The site on this YkoP-like domain-containing protein from Clostridiaceae poses a mixed chemical problem: its helices expose leucine, isoleucine and methionine side chains, while nearby strands and loops carry charges of both signs. A binder has to cover the greasy surface without stranding those charges. All structures here were computed rather than measured, as was every verdict on whether binding rose, fell or held.

Target sequence: MDILKKVIGFYDASLVRMLGWKRVPGSDIGFLYLVPKVYRGKNVVIEDGTVIKRGDCYYEIHMVNTNLKNLDTSYGNLFTMLAEELKLIGKHMEKPENRKYKAVLGITLLHRLARRAGFTIIEIESPIRRHMVSLGENILRSTLRKEKAKKDGKKRVAKECWISQSQLFEMIKE

Starting binder, an 81-residue minibinder: SEELREAKRKIERLLERLKRTGDIDEFIRTLERYVKEFSRSDDRDVRAVAFALFQLYEFARENRDKEESIEYLEEALRILD

This is the structural model for those sequences.
């Protein structure tokens, strides 16, 4: 067990050093990484009424491909892993030093999954941003399958997926 | 924006160099540098470029596939055009 965690740590360490990202605290599997940020866009209204304004602090979440390729990425398992990571994020944000972070943002092709988990889904208005993020997500999917992604007629569009601090605190109580 | 146009020019030069030299190790090092640089931008479009280049960096490290890396860079340039 400890050897496997050390091997996973090697992959995480290289990615962490490059970008300064941190695992969700308490996560053994390292499904998501958590990045504190300051919001600089147009106001976002989350479905619970929370408004994210310019200057507000939030967390951005990212999936890291080296951790994902060792995991079952079926839709049902991804939902379970996401739900568990969200509870850990909520516990992290509950700490006094972290209460200033008002929400969590994920930008993903998997927005149907995020919707099911309670995220508010918002279209990416900028065409460059929308298509570039979508390209990155498709490259990630290609890496995970270890085969070249096939282009078909279906368009896959990444979307902004927001969940508020209050929503996360409710998930902890479950 | 001027920052986004500069990012495009850097990607164009990166693509040309990969095609000419085939040096995957140099390509990976350059990607890492650009990801770090572009991730700090206040421009959300530039940060989106950083995200795509990060995924390409991860892909190139895992697969070391020159031809597919070229295809992804060409798609990025089409988006920026």
């Amino acid at each position: 067990m400890d050897i496997l965690k050390k091997v996973i740590g090697f992959y995480d360490a290289s990615l962490v050093r490059m970008l300064g990202w941190k695992r969700v605290p308490g996560s053994d599997i390292g499904f998501l990484y958590l990045v504190p940020k300051v919001y600089r866009g147009k106001n976002v209204v989350i479905e619970d009424g929370t408004v994210i304004k310019r200057g507000d602090c939030y967390y951005e979440i990212h999936m890291v491909n080296t951790n994902l390729k060792n995991l079952d990425t079926s839709y049902g398992n991804l939902f379970t892993m996401l739900a568990e990571e969200l509870k850990l994020i909520g516990k992290h944000m509950e700490k006094p030093e972290n209460r200033k972070y008002k929400a969590v943002l994920g930008i993903t092709l998997l927005h149907r999954l995020a919707r099911r988990a309670g995220f508010t889904i918002i279209e990416i208005e900028s065409p460059i941003r929308r298509h570039m993020v979508s390209l990155g997500e498709n490259i990630l999917r290609s890496t995970l399958r270890k085969e070249k992604a096939k282009k078909d007629g279906k368009k896959r569009v990444a979307k902004e997926c927001w969940i508020s601090q209050s929503q996360l605190f409710e998930m902890i109580k479950e | 924006s001027e920052e986004l146009r500069e990012a495009k020019r850097k990607i164009e030069r990166l693509l040309e160099r990969l095609k000419r030299t085939g040096d995957i190790d140099e390509f990976i090092r350059t990607l890492e540098r650009y990801v770090k640089e572009f991730s700090r931008s206040d421009d959300r479009d530039v940060r989106a470029v950083a995200f795509a280049l990060f995924q390409l960096y991860e892909f190139a490290r895992e697969n070391r596939d020159k031809e597919e890396s070229i295809e992804y860079l060409e798609e990025a340039l089409r988006i920026l055009d």

The binder initially met the target mainly through helices 3 and 4. Each variant was made from the best design so far, called the parent, and all mutations were in the binder.

## Variant 1: K36M and F54W

Lys36 in binder helix 2 lay against target Met18, and Phe54 in helix 3 against target Leu15, Leu19 and Trp21. The modelled interface deteriorated sharply, and the parent was kept. No reliable binding arrangement emerged, so new contacts could not be read. Tryptophan may have been too bulky, but the methionine could not be excluded as a cause.

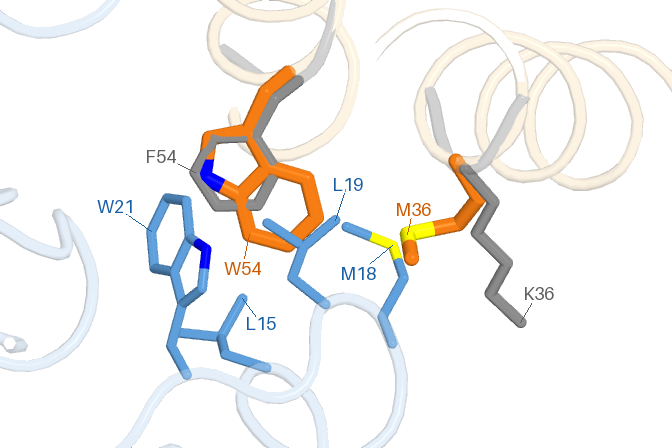
F54W and K36M overlaid on the parent's pose near target Leu15, Met18, Leu19 and Trp21, with old side chains gray, new ones orange and target residues blue. The close-ups each come from a single predicted structure, whose polar contacts are dashed; only those that persist from model to model count as bonds in the text.

## Variant 2: R47E and E58Q

In helix 3, Arg47 sat near the like-charged target Lys37, and Glu58 touched target Asn65. Together the mutations improved the modelled interface, and both were carried forward. Glu47 formed a salt bridge with Lys37, despite lying near target Glu60, while Gln58 rested on target Tyr11. Turning repulsion into attraction was a plausible reason, though neither mutation was tested alone.

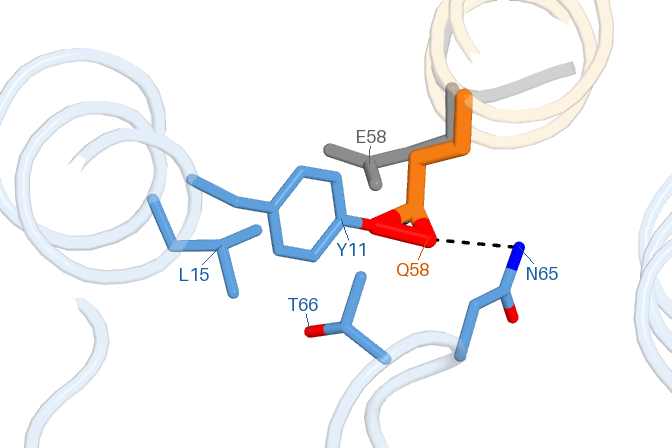
E58Q with target Tyr11, Leu15, Asn65 and Thr66.

## Variant 3: S39E and F51L

Ser39 in helix 2 only grazed target Met18 and Leu19, whereas Phe51 in helix 3 covered target Val133, Gly136 and Glu137. The modelled interface was about as good as before, and the parent stayed. Glu39 reached Leu19, but Leu51 gave up the ring's contacts and merely brushed target Trp21. A gain may have offset a loss.

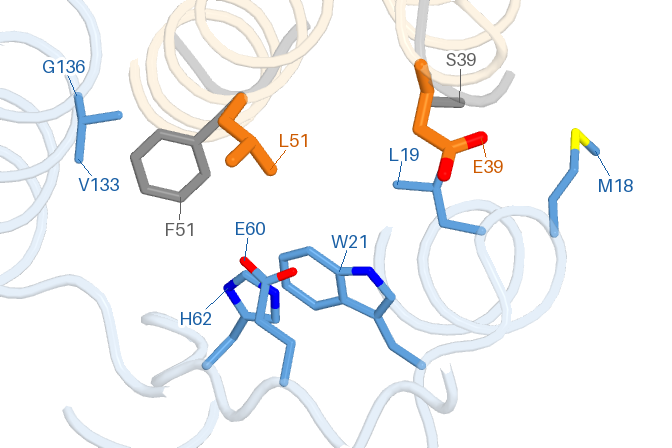
F51L and S39E with target Met18, Leu19, Trp21, Glu60, His62, Val133 and Gly136.

## Variant 4: E68K and Y72D

Both positions lay in helix 4. Glu68 hydrogen-bonded to target Ser142 and touched Lys148; Tyr72 contacted target Ile139 and Ala149 and hydrogen-bonded to Ser142 and the Ala149 backbone. The modelled interface deteriorated, so the pair was dropped. Neither new residue held a steady target contact. Aspartate was probably too short and polar to cover Ile139, and lysine may have suited this lysine-rich stretch poorly.

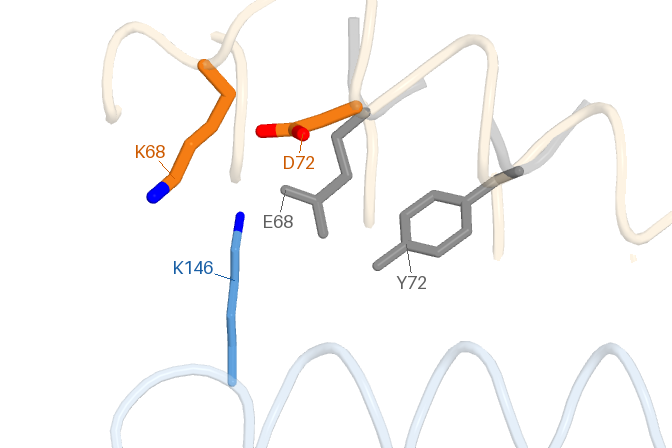
Y72D and E68K near target Lys146, with the old binder overlaid on the new pose.

## Variant 5: K36E and D42Y

Lys36 touched target Met18 close to the positive Arg17, and Asp42, in a binder loop, formed a salt bridge with target Arg40. Little changed in the quality of the modelled interface, and neither mutation was kept. Glu36 still touched Met18, and Tyr42 lay against Arg40. Relief of repulsion may have balanced the lost salt bridge, or neither charge mattered much.

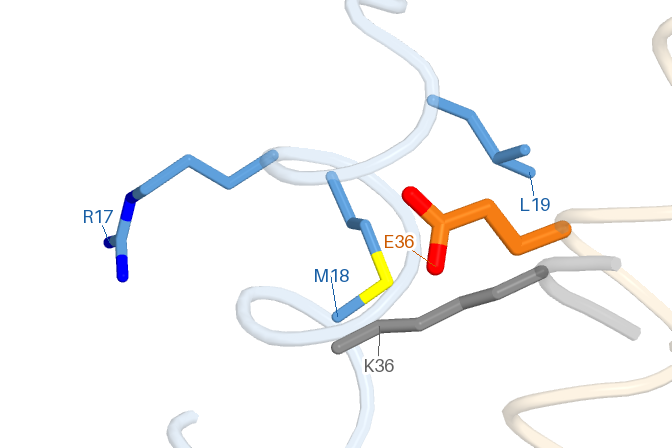
K36E with target Arg17, Met18 and Leu19.

## Variant 6: L4F and S39Y

Leu4 in helix 1 made glancing contact with target Ile128, as Ser39 did with target Met18 and Leu19. The modelled interface held level, leaving the parent in place. Phe4 settled against Ile128, and Tyr39 reached Leu19 and Trp21, hydrogen-bonding to the latter. Binder Phe54 lost Leu19, however, so the added bulk may partly have replaced existing packing.

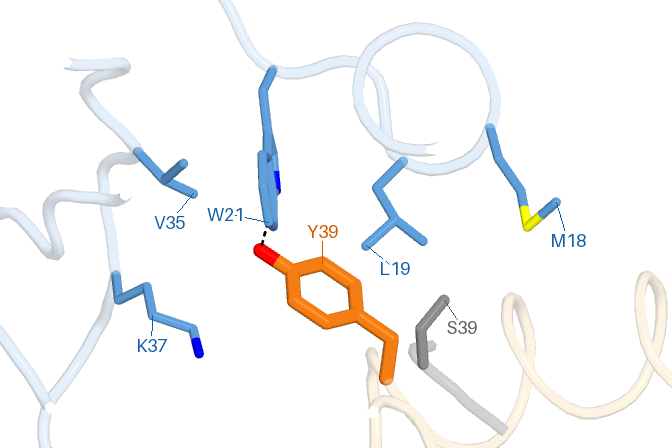
S39Y with target Met18, Leu19, Trp21, Val35 and Lys37.

## Variant 7: L56I and E62D

In helix 3, Leu56 skimmed target Ile139, while Glu62 paired with target Lys69 and touched Thr143. These mutations left the modelled interface no better or worse and were set aside. Ile56 sat more fully on Ile139; Asp62 kept the salt bridge and touched target Ile8. Both preserved side-chain character, which probably explained the tolerance.

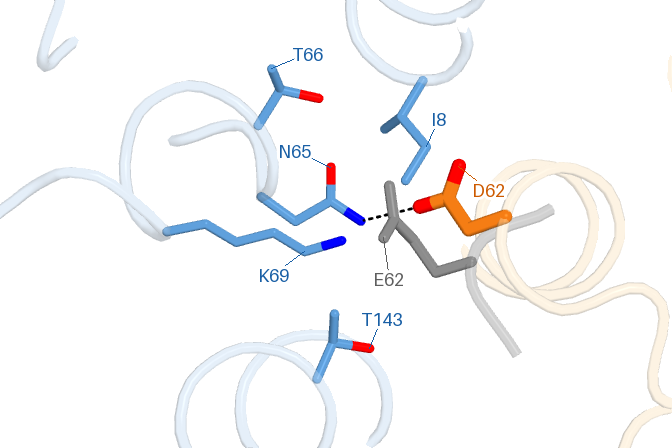
E62D with target Ile8, Asn65, Thr66, Lys69 and Thr143.

## Variant 8: V35L and E47W

Val35 in helix 2 rested on target Met18, and Glu47 bridged to target Lys37 near Glu60. The modelled interface deteriorated, and the parent stood. Leu35 made only slight contact with target Leu19, while Trp47 hydrogen-bonded to Glu60. That bond may have been a poor substitute for the salt bridge, although lost packing on Met18 could also have contributed.

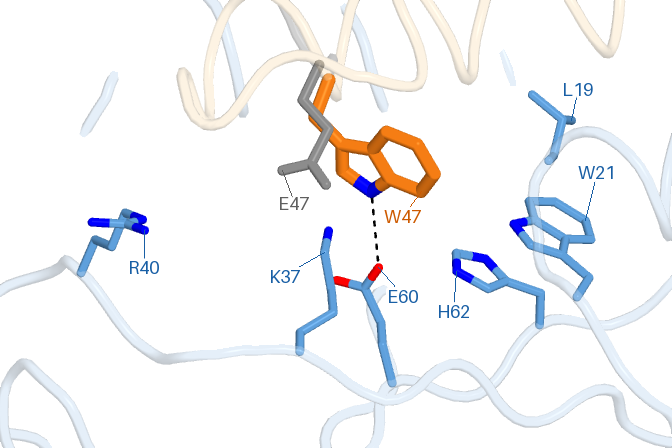
E47W with target Leu19, Trp21, Lys37, Arg40, Glu60 and His62.

## Variant 9: E32K and E68D

Glu32 in helix 2 paired with target Arg17 and touched Met18, while Glu68 contacted target Ser142 and Lys148. Here the modelled interface improved, and the variant became the parent. Lys32 formed a salt bridge with target Asp12, hydrogen-bonded to Ser14 and lay against Leu15; Asp68 paired with target Lys150. Binder Val35 and Lys36 also gained Leu15, and Phe54 gained target Tyr11. Better seating on this patch may have helped, as may the new charge pair in helix 4.

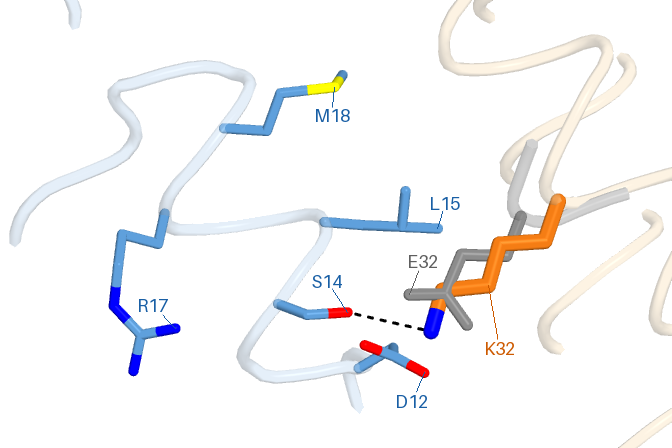
E32K with target Asp12, Ser14, Leu15, Arg17 and Met18.

## Variant 10: E47H and E71D

Glu47 formed its salt bridge with target Lys37, and Glu71 in helix 4 formed another with target Lys150. The modelled interface deteriorated, and both glutamates were retained. His47 had no consistent partner, and Asp71 scarcely reached target Lys151. Mostly neutral histidine and shorter aspartate probably lacked, respectively, the charge and reach for those bridges.

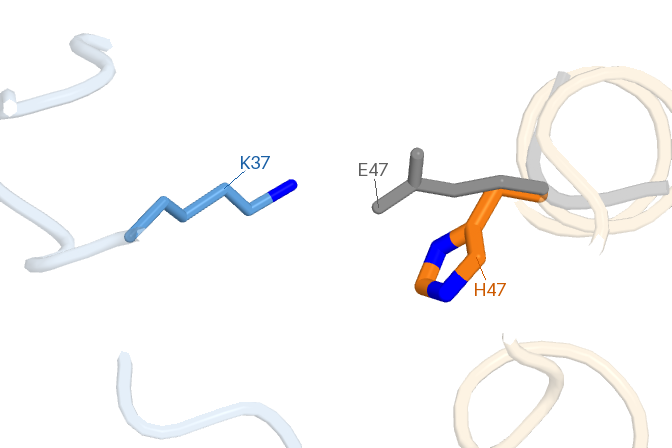
E47H with target Lys37.

## Variant 11: F59Y and D68G

Phe59 in helix 3 lay on target Ile139 and Thr143, and Asp68 paired with target Lys150. A large deterioration of the modelled interface ruled the variant out. Tyr59 kept only Ile139, Gly68 made no lasting contact, and binder Lys32 lost its bonds to target Asp12 and Ser14. Glycine may have loosened helix 4, or the added hydroxyl may have shifted the fit.

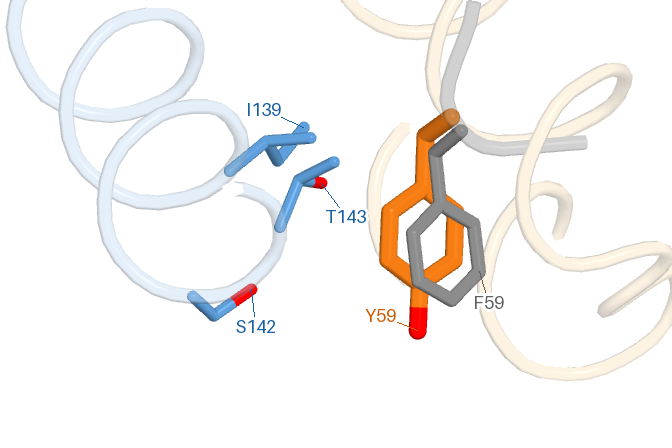
F59Y with target Ile139, Ser142 and Thr143.

## Variant 12: A52K and E71K

Ala52 in helix 3 sat against target Met132, and Glu71 paired with target Lys150. The modelled interface deteriorated greatly, so the parent remained. Lys52 lay among target Met132, Leu135 and Ile139, binder Phe51 left its patch around target Gly136, and Lys71 found no stable partner. A long, charged side chain probably disrupted this close hydrophobic fit, while reversing the charge at 71 removed an attraction.

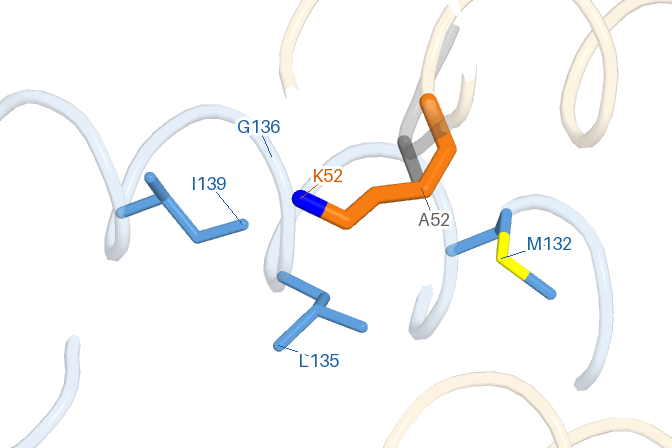
A52K with target Met132, Leu135, Gly136 and Ile139.

## Variant 13: F54Y and Y72D

Phe54 contacted target Tyr11, Leu15, Leu19 and Trp21; Tyr72 touched target Ile139 and hydrogen-bonded to Ser142. The variant was discarded because the modelled interface deteriorated severely. Tyr54 exchanged Tyr11 for target Val16, binder Gln55 lost its hydrogen bond to Tyr11, and Asp72 again disengaged. Uncovering Ile139 was a likely cost, perhaps compounded by a hydroxyl in the nonpolar patch around position 54.

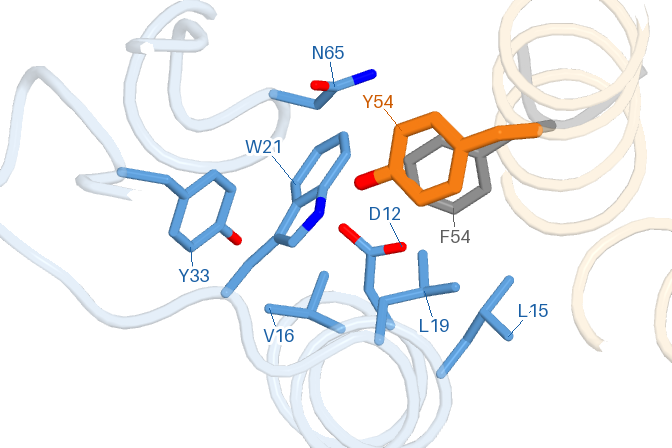
F54Y with target Asp12, Leu15, Val16, Leu19, Trp21, Tyr33 and Asn65.

## Variant 14: F51W and A76M

Phe51 covered target Val133, Gly136 and Glu137, and Ala76 in helix 4 touched target Met132. The modelled interface deteriorated drastically, and neither mutation survived. The complex could not be placed with confidence, leaving no contacts to explain the result. Both side chains had grown, so crowding against the target helix was plausible.

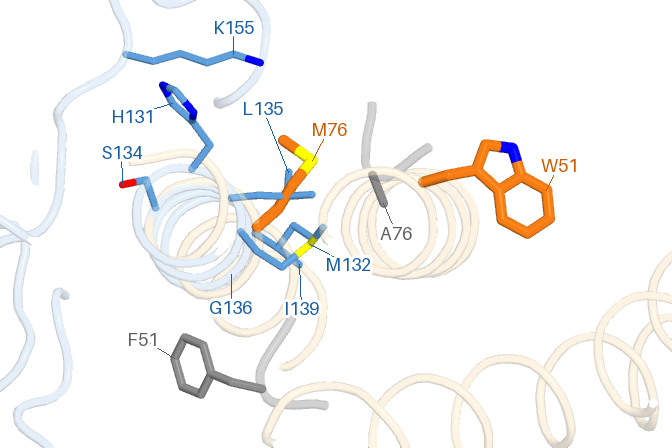
F51W and A76M overlaid on the parent's pose near target His131, Met132, Ser134, Leu135, Gly136, Ile139 and Lys155.

## Variant 15: Q58E and Y72L

Gln58 touched target Tyr11 and hydrogen-bonded to the Asp12 backbone, while Tyr72 contacted target Ile139 and Ser142. With this pair the modelled interface improved, and both mutations were adopted. Glu58, the starting residue restored, made the same contacts as glutamine. Leu72 kept Ile139 without the Ser142 hydrogen bond, suggesting that nonpolar cover mattered more there. The contacts did not explain the gain itself, as several others were lost.

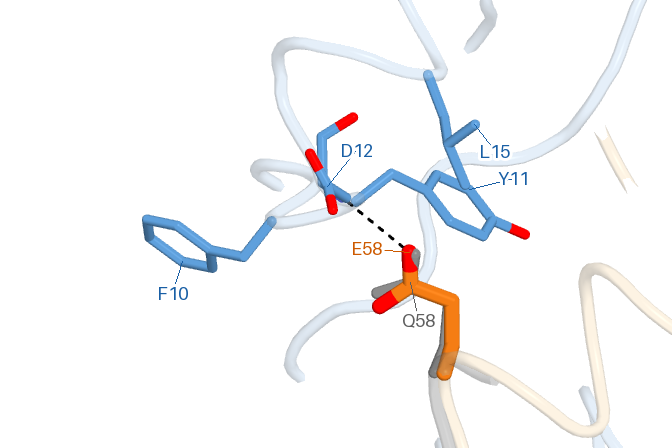
Q58E with target Phe10, Tyr11, Asp12 and Leu15.

## The resulting design

Variant 15 was the best overall, with a confidently predicted interface that was far better than the starting one. It carried E32K, R47E, E68D and Y72L.

Final sequence: SEELREAKRKIERLLERLKRTGDIDEFIRTLKRYVKEFSRSDDRDVEAVAFALFQLYEFARENRDKEDSIELLEEALRILD

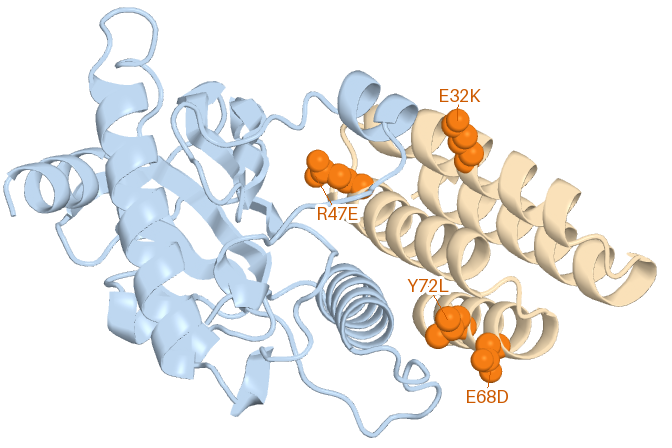
The final complex, with the target pale blue, the binder pale orange and side chains differing from the start as orange spheres.

## What the predictions favored

The predictions favored close hydrophobic cover of the target helix bearing Met132, Leu135 and Ile139. Binder Ala48, Val49, Ala52, Ala76, Ile79 and Leu80 surrounded Met132, while Phe59 and Leu72 covered Ile139. Phe51 lay over target Gly136, though leucine was tolerated alongside S39E. On the other patch, binder Phe54 met target Tyr11, Leu15, Leu19 and Trp21.

Around this core, the models preferred complementary charges: binder Lys32 for target Asp12, Glu47 for target Lys37 and Arg40, and acids at 68 and 71 near the target's lysine-rich stretch, although those last contacts did not persist in the final model. Binder positions 4, 36, 39, 42, 56, 58 and 62 accepted alternatives.

Because mutations came in pairs, individual blame remained uncertain. Still, the predictions argued against enlarging Ala52 or Ala76, tryptophan at 51 or 54, tyrosine at 54 or 59, aspartate at 72, and removing the negative charge from 47, 68 or 71.